Step by Step Through a Minibinder Design for Tail Protein X

The target is Tail protein X, a bacterial protein, and the binder is a minibinder of 90 residues.

Target sequence: MRTVKTLSGDTWDVIAWRIWGDGADQAHMADLVDANPQHIDTAIFAGNVEIIVPEVEDAEPVSIPPWRQ

Starting binder sequence: SELEREIRLLKLMIEETKYYIEQVEEAIKNGEPVPVAPGAGLHELGIEVEPFEPSNSIVESEKEKEEYYNFLKEVLKKLEEALKEAEALQ

Co-folded model of the target and the binder:
Amino acid sequence: MRTVKTLSGDTWDVIAWRIWGDGADQAHMADLVDANPQHIDTAIFAGNVEIIVPEVEDAEPVSIPPWRQ
Amino acid sequence: SELEREIRLLKLMIEETKYYIEQVEEAIKNGEPVPVAPGAGLHELGIEVEPFEPSNSIVESEKEKEEYYNFLKEVLKKLEEALKEAEALQ
């Protein structure tokens, strides 16, 4: 089970971007929220909160880690 | 349900967008740079806005900060409209 830790001020889309980069689309953000029902009402995170990273399907264009940053 | 899930995502995006608007307002007031949010959830929710294309992921110029602010205000308007429509279907 993969997890990541938040930085203070993180939003769901920022966390998804940190996980999947350019491949982070709306389905990835929605899956991320669904995997963490304990945080369903949190829009802005404090630091060091543990977020469960789900396995996602259809990350085709960038399923291979981009070299980019 | 899928409608309930959509409403939940809309509410999260609205609260997030309000937070970013506040950060941009403060950055404009203080002459500070502001990072650009990635906007990952907008496409799934069917939110169509004129794209904001900054020269850098951190916006420093006052012109680009004002453009980002206007972009965020349009995003918030569209999200609130979408939420009203979704809630009307409950």
């Amino acid at each position: 089970m993969r997890t990541v830790k938040t930085l203070s001020g993180d939003t769901w889309d920022v966390i998804a971007w940190r996980i999947w980069g350019d491949g982070a689309d709306q389905a990835h953000m929605a899956d991320l929220v669904d995997a963490n029902p304990q945080h369903i009402d949190t829009a802005i995170f404090a630091g060091n909160v543990e977020i469960i990273v789900p396995e996602v399907e259809d990350a085709e264009p960038v399923s291979i880690p981009p070299w980019r940053q | 349900s899928e409608l309930e899930r959509e409403i939940r995502l809309l509410k999260l995006m609205i609260e997030e967008t309000k937070y970013y608007i506040e950060q941009v307002e403060e950055a404009i007031k203080n002459g500070e740079p502001v990072p650009v949010a990635p906007g990952a959830g907008l496409h799934e929710l069917g939110i169509e806005v004129e794209p904001f294309e900054p020269s850098n992921s951190i916006v420093e110029s006052e012109k680009e900060k004002e453009e980002y602010y206007n972009f965020l205000k349009e995003v918030l308007k569209k999200l609130e409209e979408a939420l009203k429509e979704a809630e009307a279907l409950q």

Everything reported here, structures and outcomes alike, is a computed prediction and not a laboratory measurement.

The first step put tyrosine in place of Glu6, on the binder's first helix. Predicted binding was much stronger than for the starting design, so the tyrosine version became the reference. The old glutamate had no steady partner on the target. The new tyrosine lies against the target's Pro65 and Trp67, in a loop near the end of the target chain. A likely reason for the gain is that an aromatic ring suits a proline and a tryptophan better than a charged side chain does. Small changes appeared elsewhere too: the backbone of the binder's Ala40 gained a hydrogen bond to the target's Asp13, while that of the binder's Gly39 lost one.

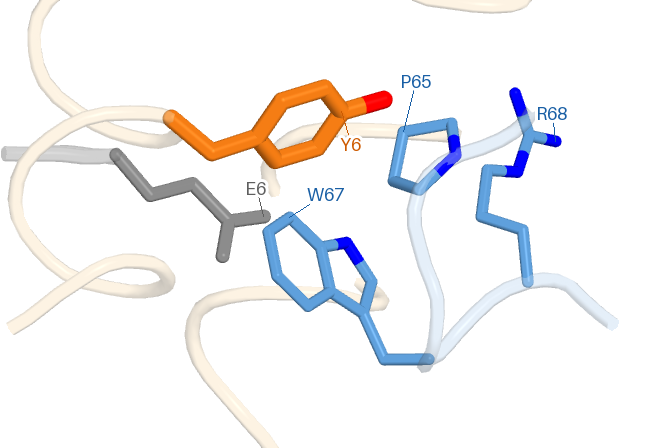
Tyrosine (orange) in place of the binder's Glu6 (gray), with the target's Pro65, Trp67 and Arg68 in blue. Throughout, dashed lines are the polar contacts of just the one model drawn; the description keeps to bonds found in a majority of the models.

The next step made two swaps on the first helix: phenylalanine in place of Leu12 and aspartate in place of Glu15. The pair came out ahead of the reference in the prediction, by a plain margin, and was carried forward. Leu12 had touched the target's Trp12 and Ala43. Phe12 keeps both and adds Val33, Ile40 and Thr42, so it reaches across a wider nonpolar patch. Residue 15 touches the target's Ala43 in either form. The larger ring may explain the gain, but with two swaps made at once, this step alone cannot say which one mattered.

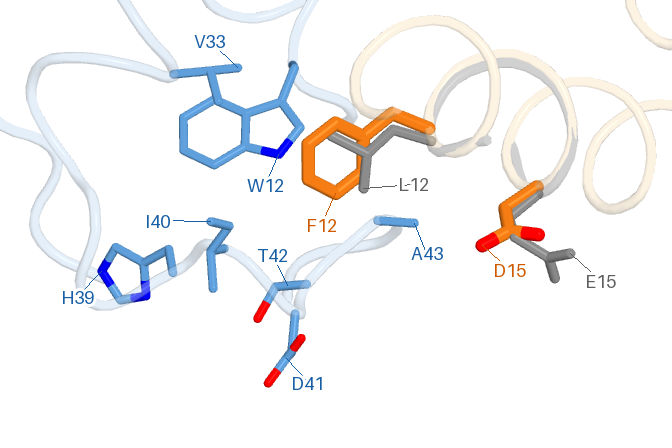
Phenylalanine in place of the binder's Leu12 and aspartate in place of its Glu15, near the target's Trp12, Val33, Ile40, Thr42 and Ala43.

Two more swaps on the first helix followed: leucine in place of Phe12, and arginine in place of Tyr20. This version was less likely to bind than the reference, by the model, and it was set aside. Leu12 still met the target's Trp12, Val33 and Ala43 but no longer reached Ile40 or Thr42. At position 20, tyrosine and arginine both formed a hydrogen bond to the target's Thr11, so the contacts there show no obvious loss. The smaller side chain at position 12 may have cost some nonpolar contact, though the two swaps are not separated here.

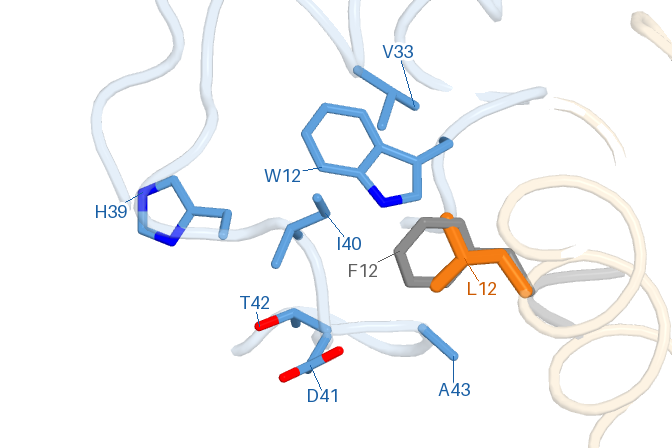
Leucine in place of the binder's Phe12, with the target's Trp12, Val33, Ile40, Thr42 and Ala43.

Then leucine in place of Phe12 was tried by itself. Predicted binding was again weaker than for the reference, which stayed as it was. The contacts with the target's Ile40 and Thr42 were lost once more, while those with Trp12, Val33 and Ala43 remained. Because nothing else was swapped, the drop can be assigned to position 12. The probable reason is size: leucine covers less of this nonpolar patch than phenylalanine. Whether arginine at position 20 did any harm of its own in the previous step remains unknown.

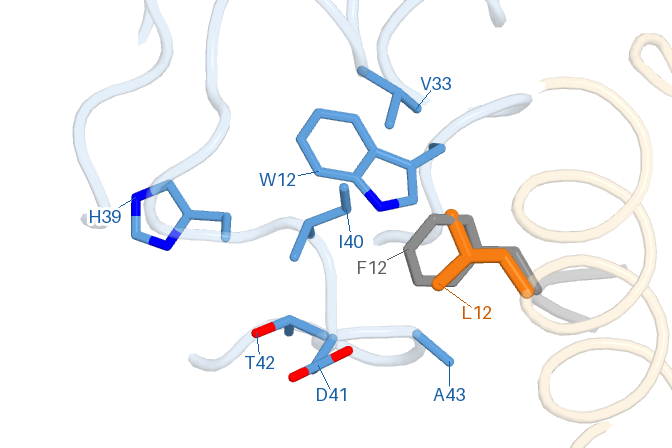
Leucine as the only swap, in place of the binder's Phe12, beside the target's Trp12, Val33, Ile40, Thr42 and Ala43.

The following step brought in glutamine twice: in place of Met13 on the first helix and in place of Glu44 on the second. The double swap is predicted to be strongly damaging, and the reference did not change. Met13 had touched the target's Asp13 and Met29. Glu44 had touched the target's Ala27 and Met29, and its side chain had made hydrogen bonds to the backbone of Met29 and Ala30. The model gave neither glutamine a clear position. Contacts were therefore lost at both sites, and this step cannot divide the blame between them.

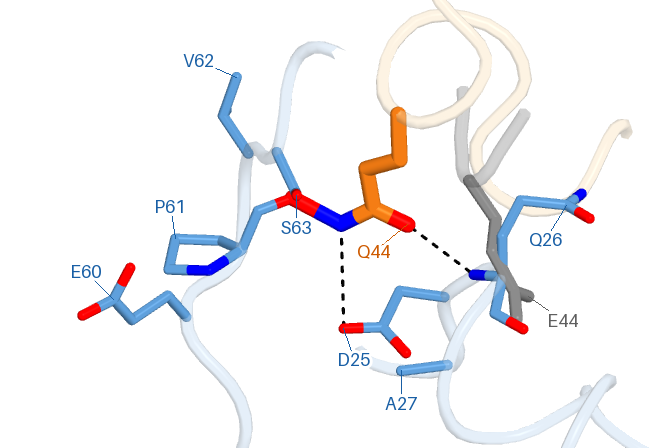
Glutamine in place of the binder's Glu44, shown with the target's Asp25, Gln26 and Ala27 and nearby loop residues.

Glutamine in place of Glu44 was next tested alone. It came out far behind the reference in the prediction and was not kept. The glutamate's contacts with the target's Ala27 and Met29, and its hydrogen bonds to the backbone of Met29 and Ala30, had no settled replacement. Glutamine is close to glutamate in size but carries no charge, so the loss of that charge may have weakened the hold on the target's backbone. This swap is enough by itself to cause a large predicted drop.

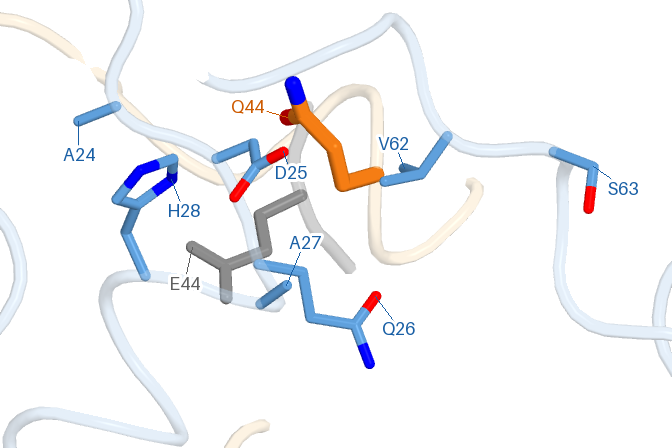
Glutamine as the only swap, in place of the binder's Glu44, with the target's Ala24, Asp25, Gln26, Ala27 and His28.

Still on the second helix, aspartate in place of Gly41 was the next swap. It is predicted to be very harmful, and the reference stood. Gly41 has no side chain, and its backbone had made a hydrogen bond to the target's Asp13. With aspartate there, that bond was gone and the new side chain found no steady partner. The binder's Arg8 did gain a salt bridge with the target's Asp34, but this did not make up the difference. An added side chain, here one with the same charge as the target's Asp13, probably disturbed a close backbone contact.

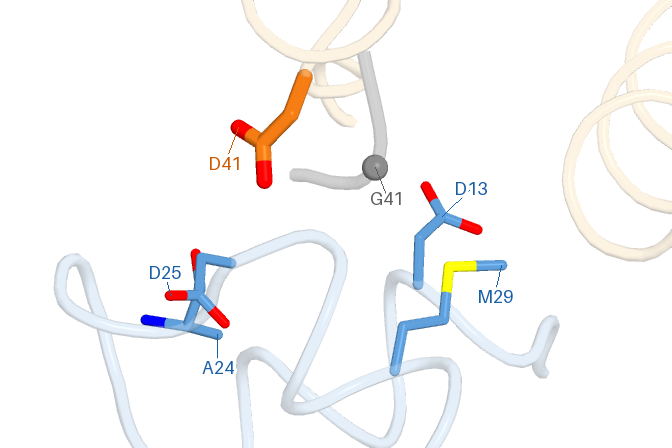
Aspartate in place of the binder's Gly41, with the target's Asp13, Ala24, Asp25 and Met29.

The next step returned to the first helix, with glutamate in place of Asp15. The model saw about the same predicted binding as for the reference, so the swap looks harmless, and the reference was left alone. Both side chains touch the target's Ala43, and both carry a negative charge, which probably explains why the difference in length mattered so little. This also helps with the earlier paired step. Phe12 mattered when it was tested alone, and residue 15 did not, so the phenylalanine most likely accounts for that gain.

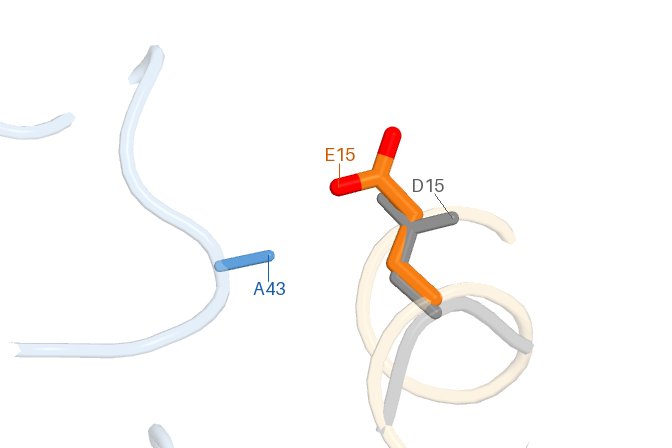
Glutamate in place of the binder's Asp15, with the target's Ala43.

Methionine in place of Glu16, one position along the same helix, came next. Predicted binding was much weaker, and the reference was retained. Glu16 had touched the target's Thr11 and formed a hydrogen bond to it, even though its charge sits close to that of the target's Asp13. Met16 touched Thr11 and the target's Trp12 but could not replace the hydrogen bond, which is a plausible reason for the drop. Farther along the helix, the binder's Arg5 also lost its salt bridge with the target's Asp31.

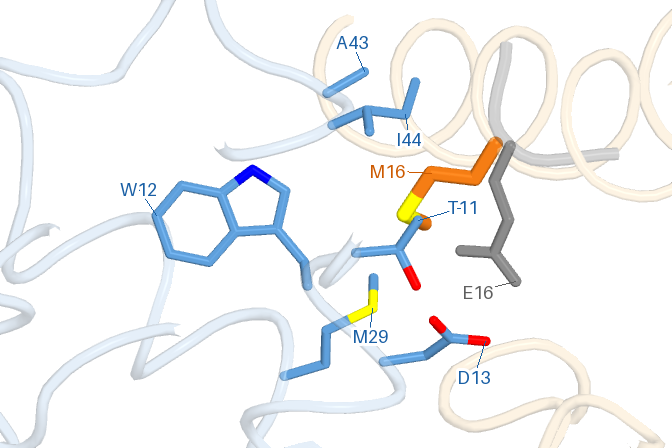
Methionine in place of the binder's Glu16, with the target's Thr11, Trp12, Asp13, Met29, Ala43 and Ile44.

The same methionine in place of Glu16 was then combined with leucine in place of Ala82, on the third helix. This pair is also predicted to be heavily damaging, and it was dropped. Ala82 had made only slight contact with the target's Arg68, and the model gave neither new side chain a clear position. Methionine at position 16 had already brought a large predicted loss by itself, so the hydrogen bond to the target's Thr11 is again the likely missing piece. Leu82 did not rescue the design, and its own effect cannot be read from this step.

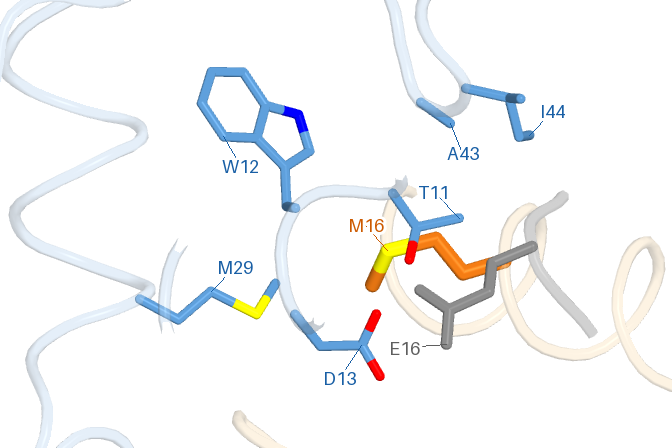
Methionine in place of the binder's Glu16, from the step that also changed Ala82, with the target's Thr11, Trp12, Asp13 and Ala43.

Two swaps seen before were then put together: leucine in place of Phe12 and aspartate in place of Gly41. The combination was far less likely to bind than the reference, by the model, and the reference remained in place. Leu12 again missed the target's Ile40 and Thr42, and Asp41 had only a slight contact with the target's Gln26 where Gly41 had offered a backbone hydrogen bond to Asp13. The whole binder also shifted on the target, and its Tyr6 moved off Trp67. Each swap had lowered the prediction alone, so a poor result together is no surprise.

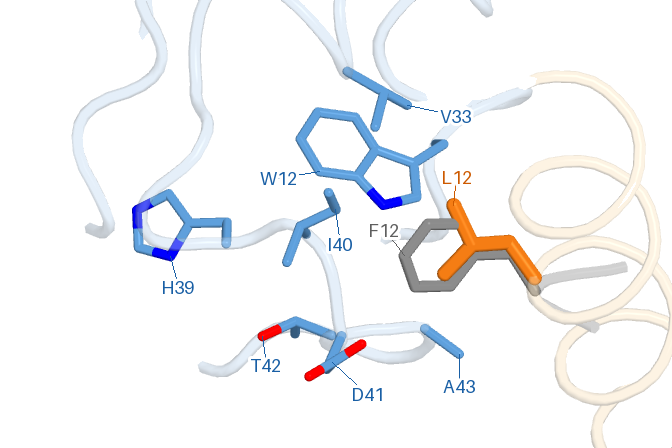
Leucine in place of the binder's Phe12, from the step that also changed Gly41, with the target's Trp12, Val33, Ile40, Thr42 and Ala43.

Glutamine in place of Met13, earlier seen only in a pair, was now made alone. Predicted binding fell a long way below the reference, which was kept. Met13 had rested against the target's Asp13 and Met29, and the model could not place the glutamine clearly. Glutamine is of similar length but polar, so the likely cost is nonpolar contact with the target's methionine and its surroundings. Both halves of the earlier double swap, at positions 13 and 44, are thus predicted to be damaging on their own.

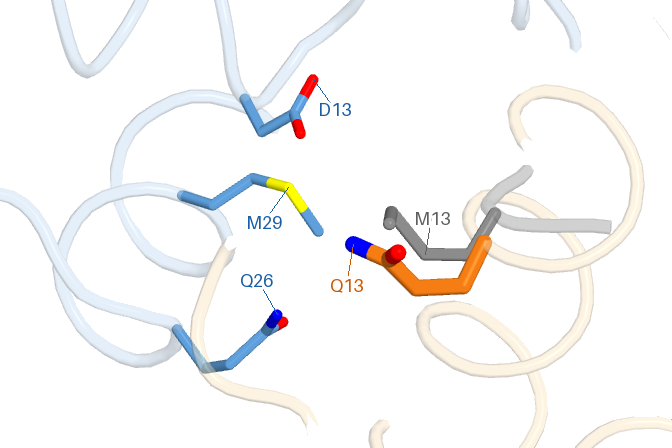
Glutamine in place of the binder's Met13, with the target's Asp13, Gln26 and Met29.

The next step paired asparagine in place of Glu16 with tyrosine in place of Gly41. It came out far behind in the prediction, and neither swap was carried forward. Neither new side chain had a clear position in the model. The glutamate's hydrogen bond to the target's Thr11 and the glycine's backbone hydrogen bond to the target's Asp13 were both gone. The loss of these two polar contacts may explain the result, but the step does not show how much each swap contributed.

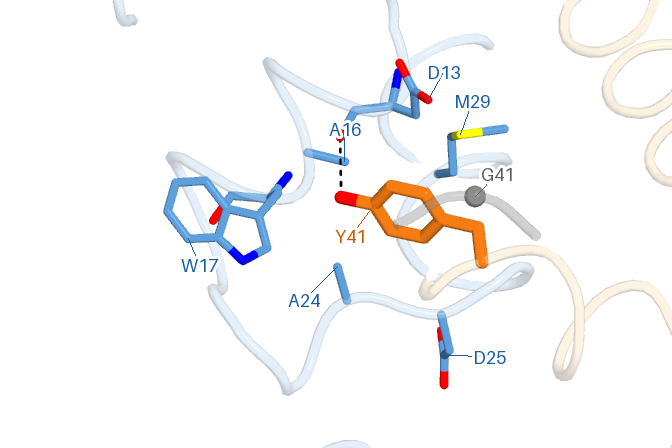
Tyrosine in place of the binder's Gly41, with the target's Asp13, Ala16, Trp17, Ala24, Asp25 and Met29.

Valine in place of Leu9, on the first helix, followed. This small trim is predicted to be very harmful, and the reference held. Leu9 had touched the target's Met29, Ala30 and Val33, and Val9 kept the first two but not Val33. On the second helix, the backbone hydrogen bonds from the binder's Ala40 and Gly41 to the target's Asp13 also disappeared. The shorter side chain probably fills the nonpolar space less well, though that alone may not account for so large a drop.

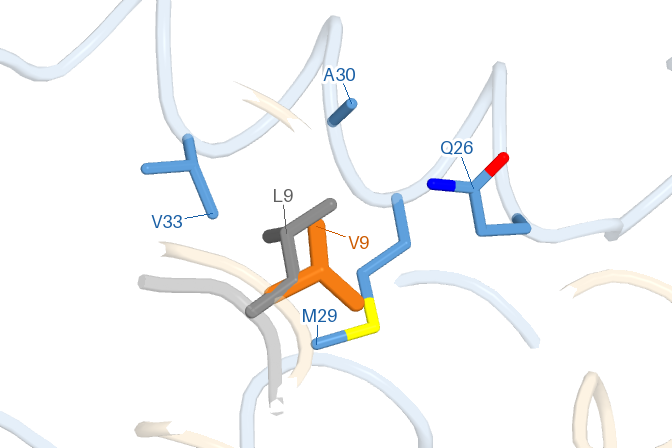
Valine in place of the binder's Leu9, with the target's Gln26, Met29, Ala30 and Val33.

Position 16 came up again, this time with valine in place of Glu16. Predicted binding was much weaker than the reference, and the swap was discarded. The model settled on no clear position for the valine, and the glutamate's contact and hydrogen bond with the target's Thr11 were lost. Valine has no polar group to offer the threonine, which is the likely reason. Removing a negative charge near the target's Asp13 brought no visible benefit here, just as it had brought none with methionine.

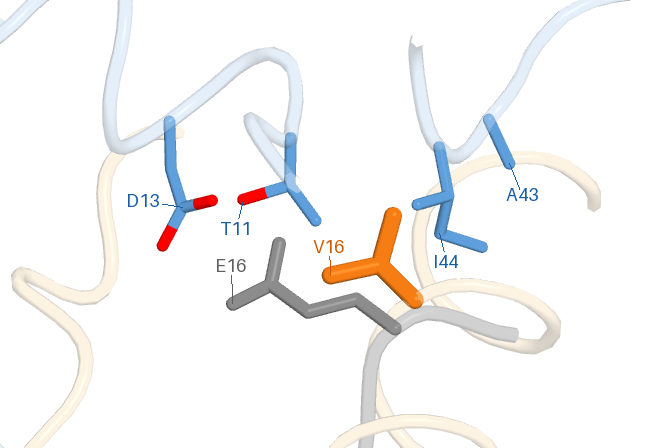
Valine in place of the binder's Glu16, with the target's Thr11, Asp13, Ala43 and Ile44.

Next came valine in place of Phe12. The swap is predicted to be strongly damaging, a larger drop than leucine had given at the same position, and the reference was unchanged. Of the phenylalanine's partners on the target, valine kept only Trp12 and lost Val33, Ile40, Thr42 and Ala43. The binder's Glu16 gained some contacts nearby, including a hydrogen bond from its side chain to the backbone of the target's Trp12, but these did not compensate. Size is again the simplest explanation: valine is nonpolar but too small to cover the patch.

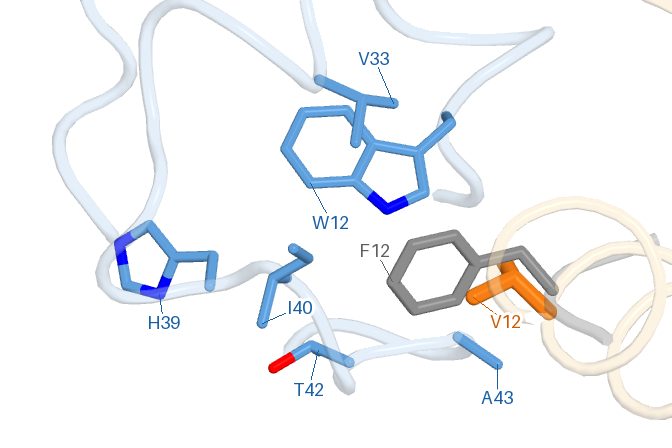
Valine in place of the binder's Phe12, with the target's Trp12, Val33, Ile40, Thr42 and Ala43.

The next step made two larger swaps, arginine in place of Met13 and tyrosine in place of Ala40, at the start of the second helix. By the model, this version was much less likely to bind, and it was not adopted. The new side chains did find partners: Arg13 made a hydrogen bond to the target's Gln26 and touched Met29, and Tyr40 made one to the backbone of Asp13 and touched Ala24 and Asp25. Yet the binder's Leu9 lost Met29 and Val33, and its Glu44 ended up near the like-charged Asp25 of the target. The contacts do not settle which swap did the damage.

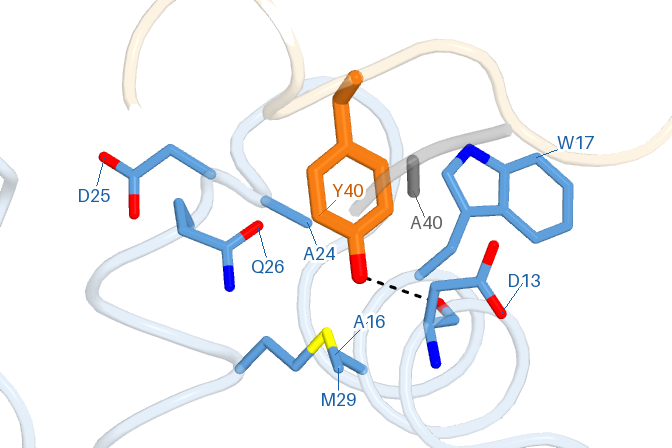
Tyrosine in place of the binder's Ala40, with the target's Asp13, Ala16, Trp17, Ala24, Asp25, Gln26 and Met29.

Valine in place of Tyr6 was then paired with glutamine in place of Glu44. The pair is predicted to be highly damaging, and the reference stayed. The model placed neither new side chain clearly. Tyr6 had lain against the target's Pro65 and Trp67, and Glu44 had held the backbone of Met29 and Ala30. Gln44 alone had already given a large predicted loss, so it could explain this result without help. Valine lacks the aromatic ring that suited the proline and tryptophan, but its own share of the drop is not isolated.

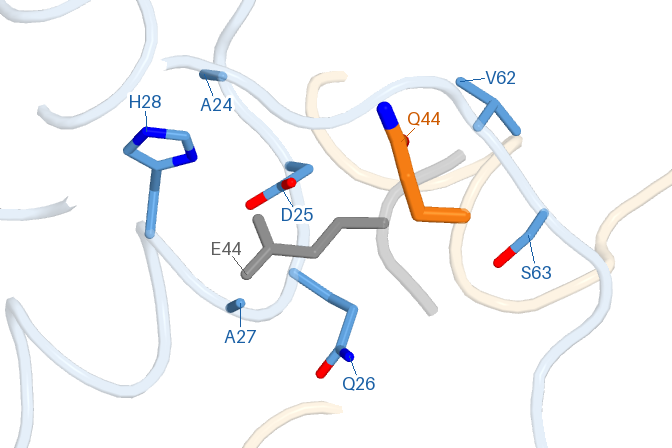
Glutamine in place of the binder's Glu44, from the step that also changed Tyr6, with the target's Ala24, Asp25, Gln26, Ala27 and His28.

Another swap at position 44 put tryptophan in place of Glu44. It is predicted to be advantageous, by a plain margin, and it became the new reference. Trp44 gave up the glutamate's hydrogen bonds to the backbone of Met29 and Ala30, but it touches the target's Asp13, Ala16, Trp17, Ala24, Asp25 and Met29, and its side chain makes a hydrogen bond to the backbone of Ala24. A broad aromatic surface probably suits this mostly nonpolar pocket. The binder's Arg8 also gained a salt bridge with the target's Asp34, while its Leu9 lost Val33 and its Tyr20 lost the hydrogen bond to Thr11.

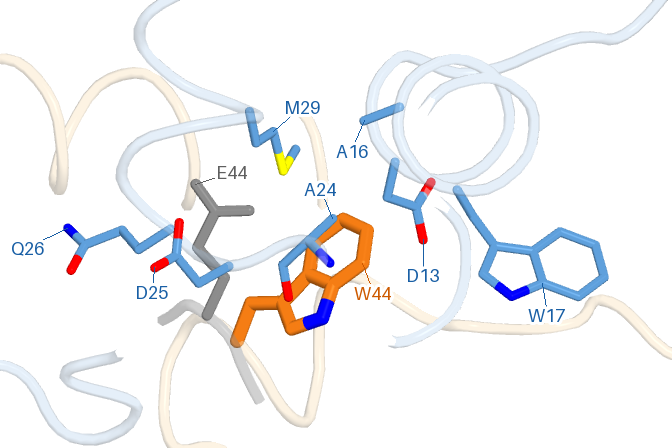
Tryptophan in place of the binder's Glu44, with the target's Asp13, Ala16, Trp17, Ala24, Asp25, Gln26 and Met29.

That was the last step, and its design is the best overall. It differs from the start by Tyr6, Phe12, Asp15 and Trp44, and its predicted binding is much stronger.

Final binder sequence: SELERYIRLLKFMIDETKYYIEQVEEAIKNGEPVPVAPGAGLHWLGIEVEPFEPSNSIVESEKEKEEYYNFLKEVLKKLEEALKEAEALQ

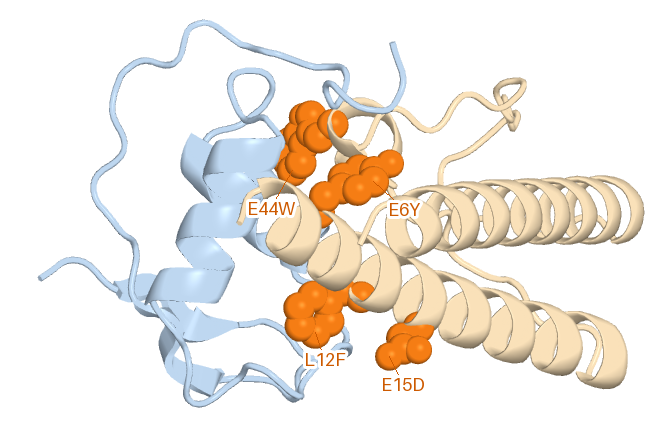
The whole final complex, with the target in pale blue, the binder in pale orange, and the side chains that differ from the start as orange spheres.

What does this target want from a binder? The predictions favor a first helix that lays nonpolar side chains along the target, with polar ones at a few chosen points. Position 12 needs a large aromatic side chain to cover the target's Trp12, Val33, Ile40, Thr42 and Ala43: leucine was worse and valine much worse. Position 9 favors leucine over valine, and position 13 favors methionine over glutamine. Arginine at position 13 was tried only alongside another swap, so its own effect is open.

Position 6 favors tyrosine over glutamate, against the target's Pro65 and Trp67; valine there was never tested alone. Position 16 favors glutamate, which bonds to the target's Thr11. Methionine and valine both fared much worse, despite removing a charge near the target's Asp13, while asparagine was seen only in a pair. Position 15 accepts aspartate or glutamate about equally.

On the second helix, position 44 favors tryptophan, which spreads over the target's Trp17 and its neighbors. Glutamate was acceptable there, and glutamine was much worse. Position 41 is best left as glycine, so that its backbone can meet the target's Asp13: aspartate alone was very harmful, and tyrosine did poorly in a pair. Alanine at position 40 also meets Asp13 through its backbone, and the one version that replaced it, together with Met13, did badly. The binder's Arg5 and Arg8 form salt bridges with the target's Asp31 and Asp34 in the final model, which suits a negatively charged stretch, though neither arginine was ever swapped.

The things to avoid, on these predictions, are trimming the nonpolar side chains of the first helix, putting glutamine at positions 13 or 44, giving up the glutamate at position 16, and adding a side chain at position 41.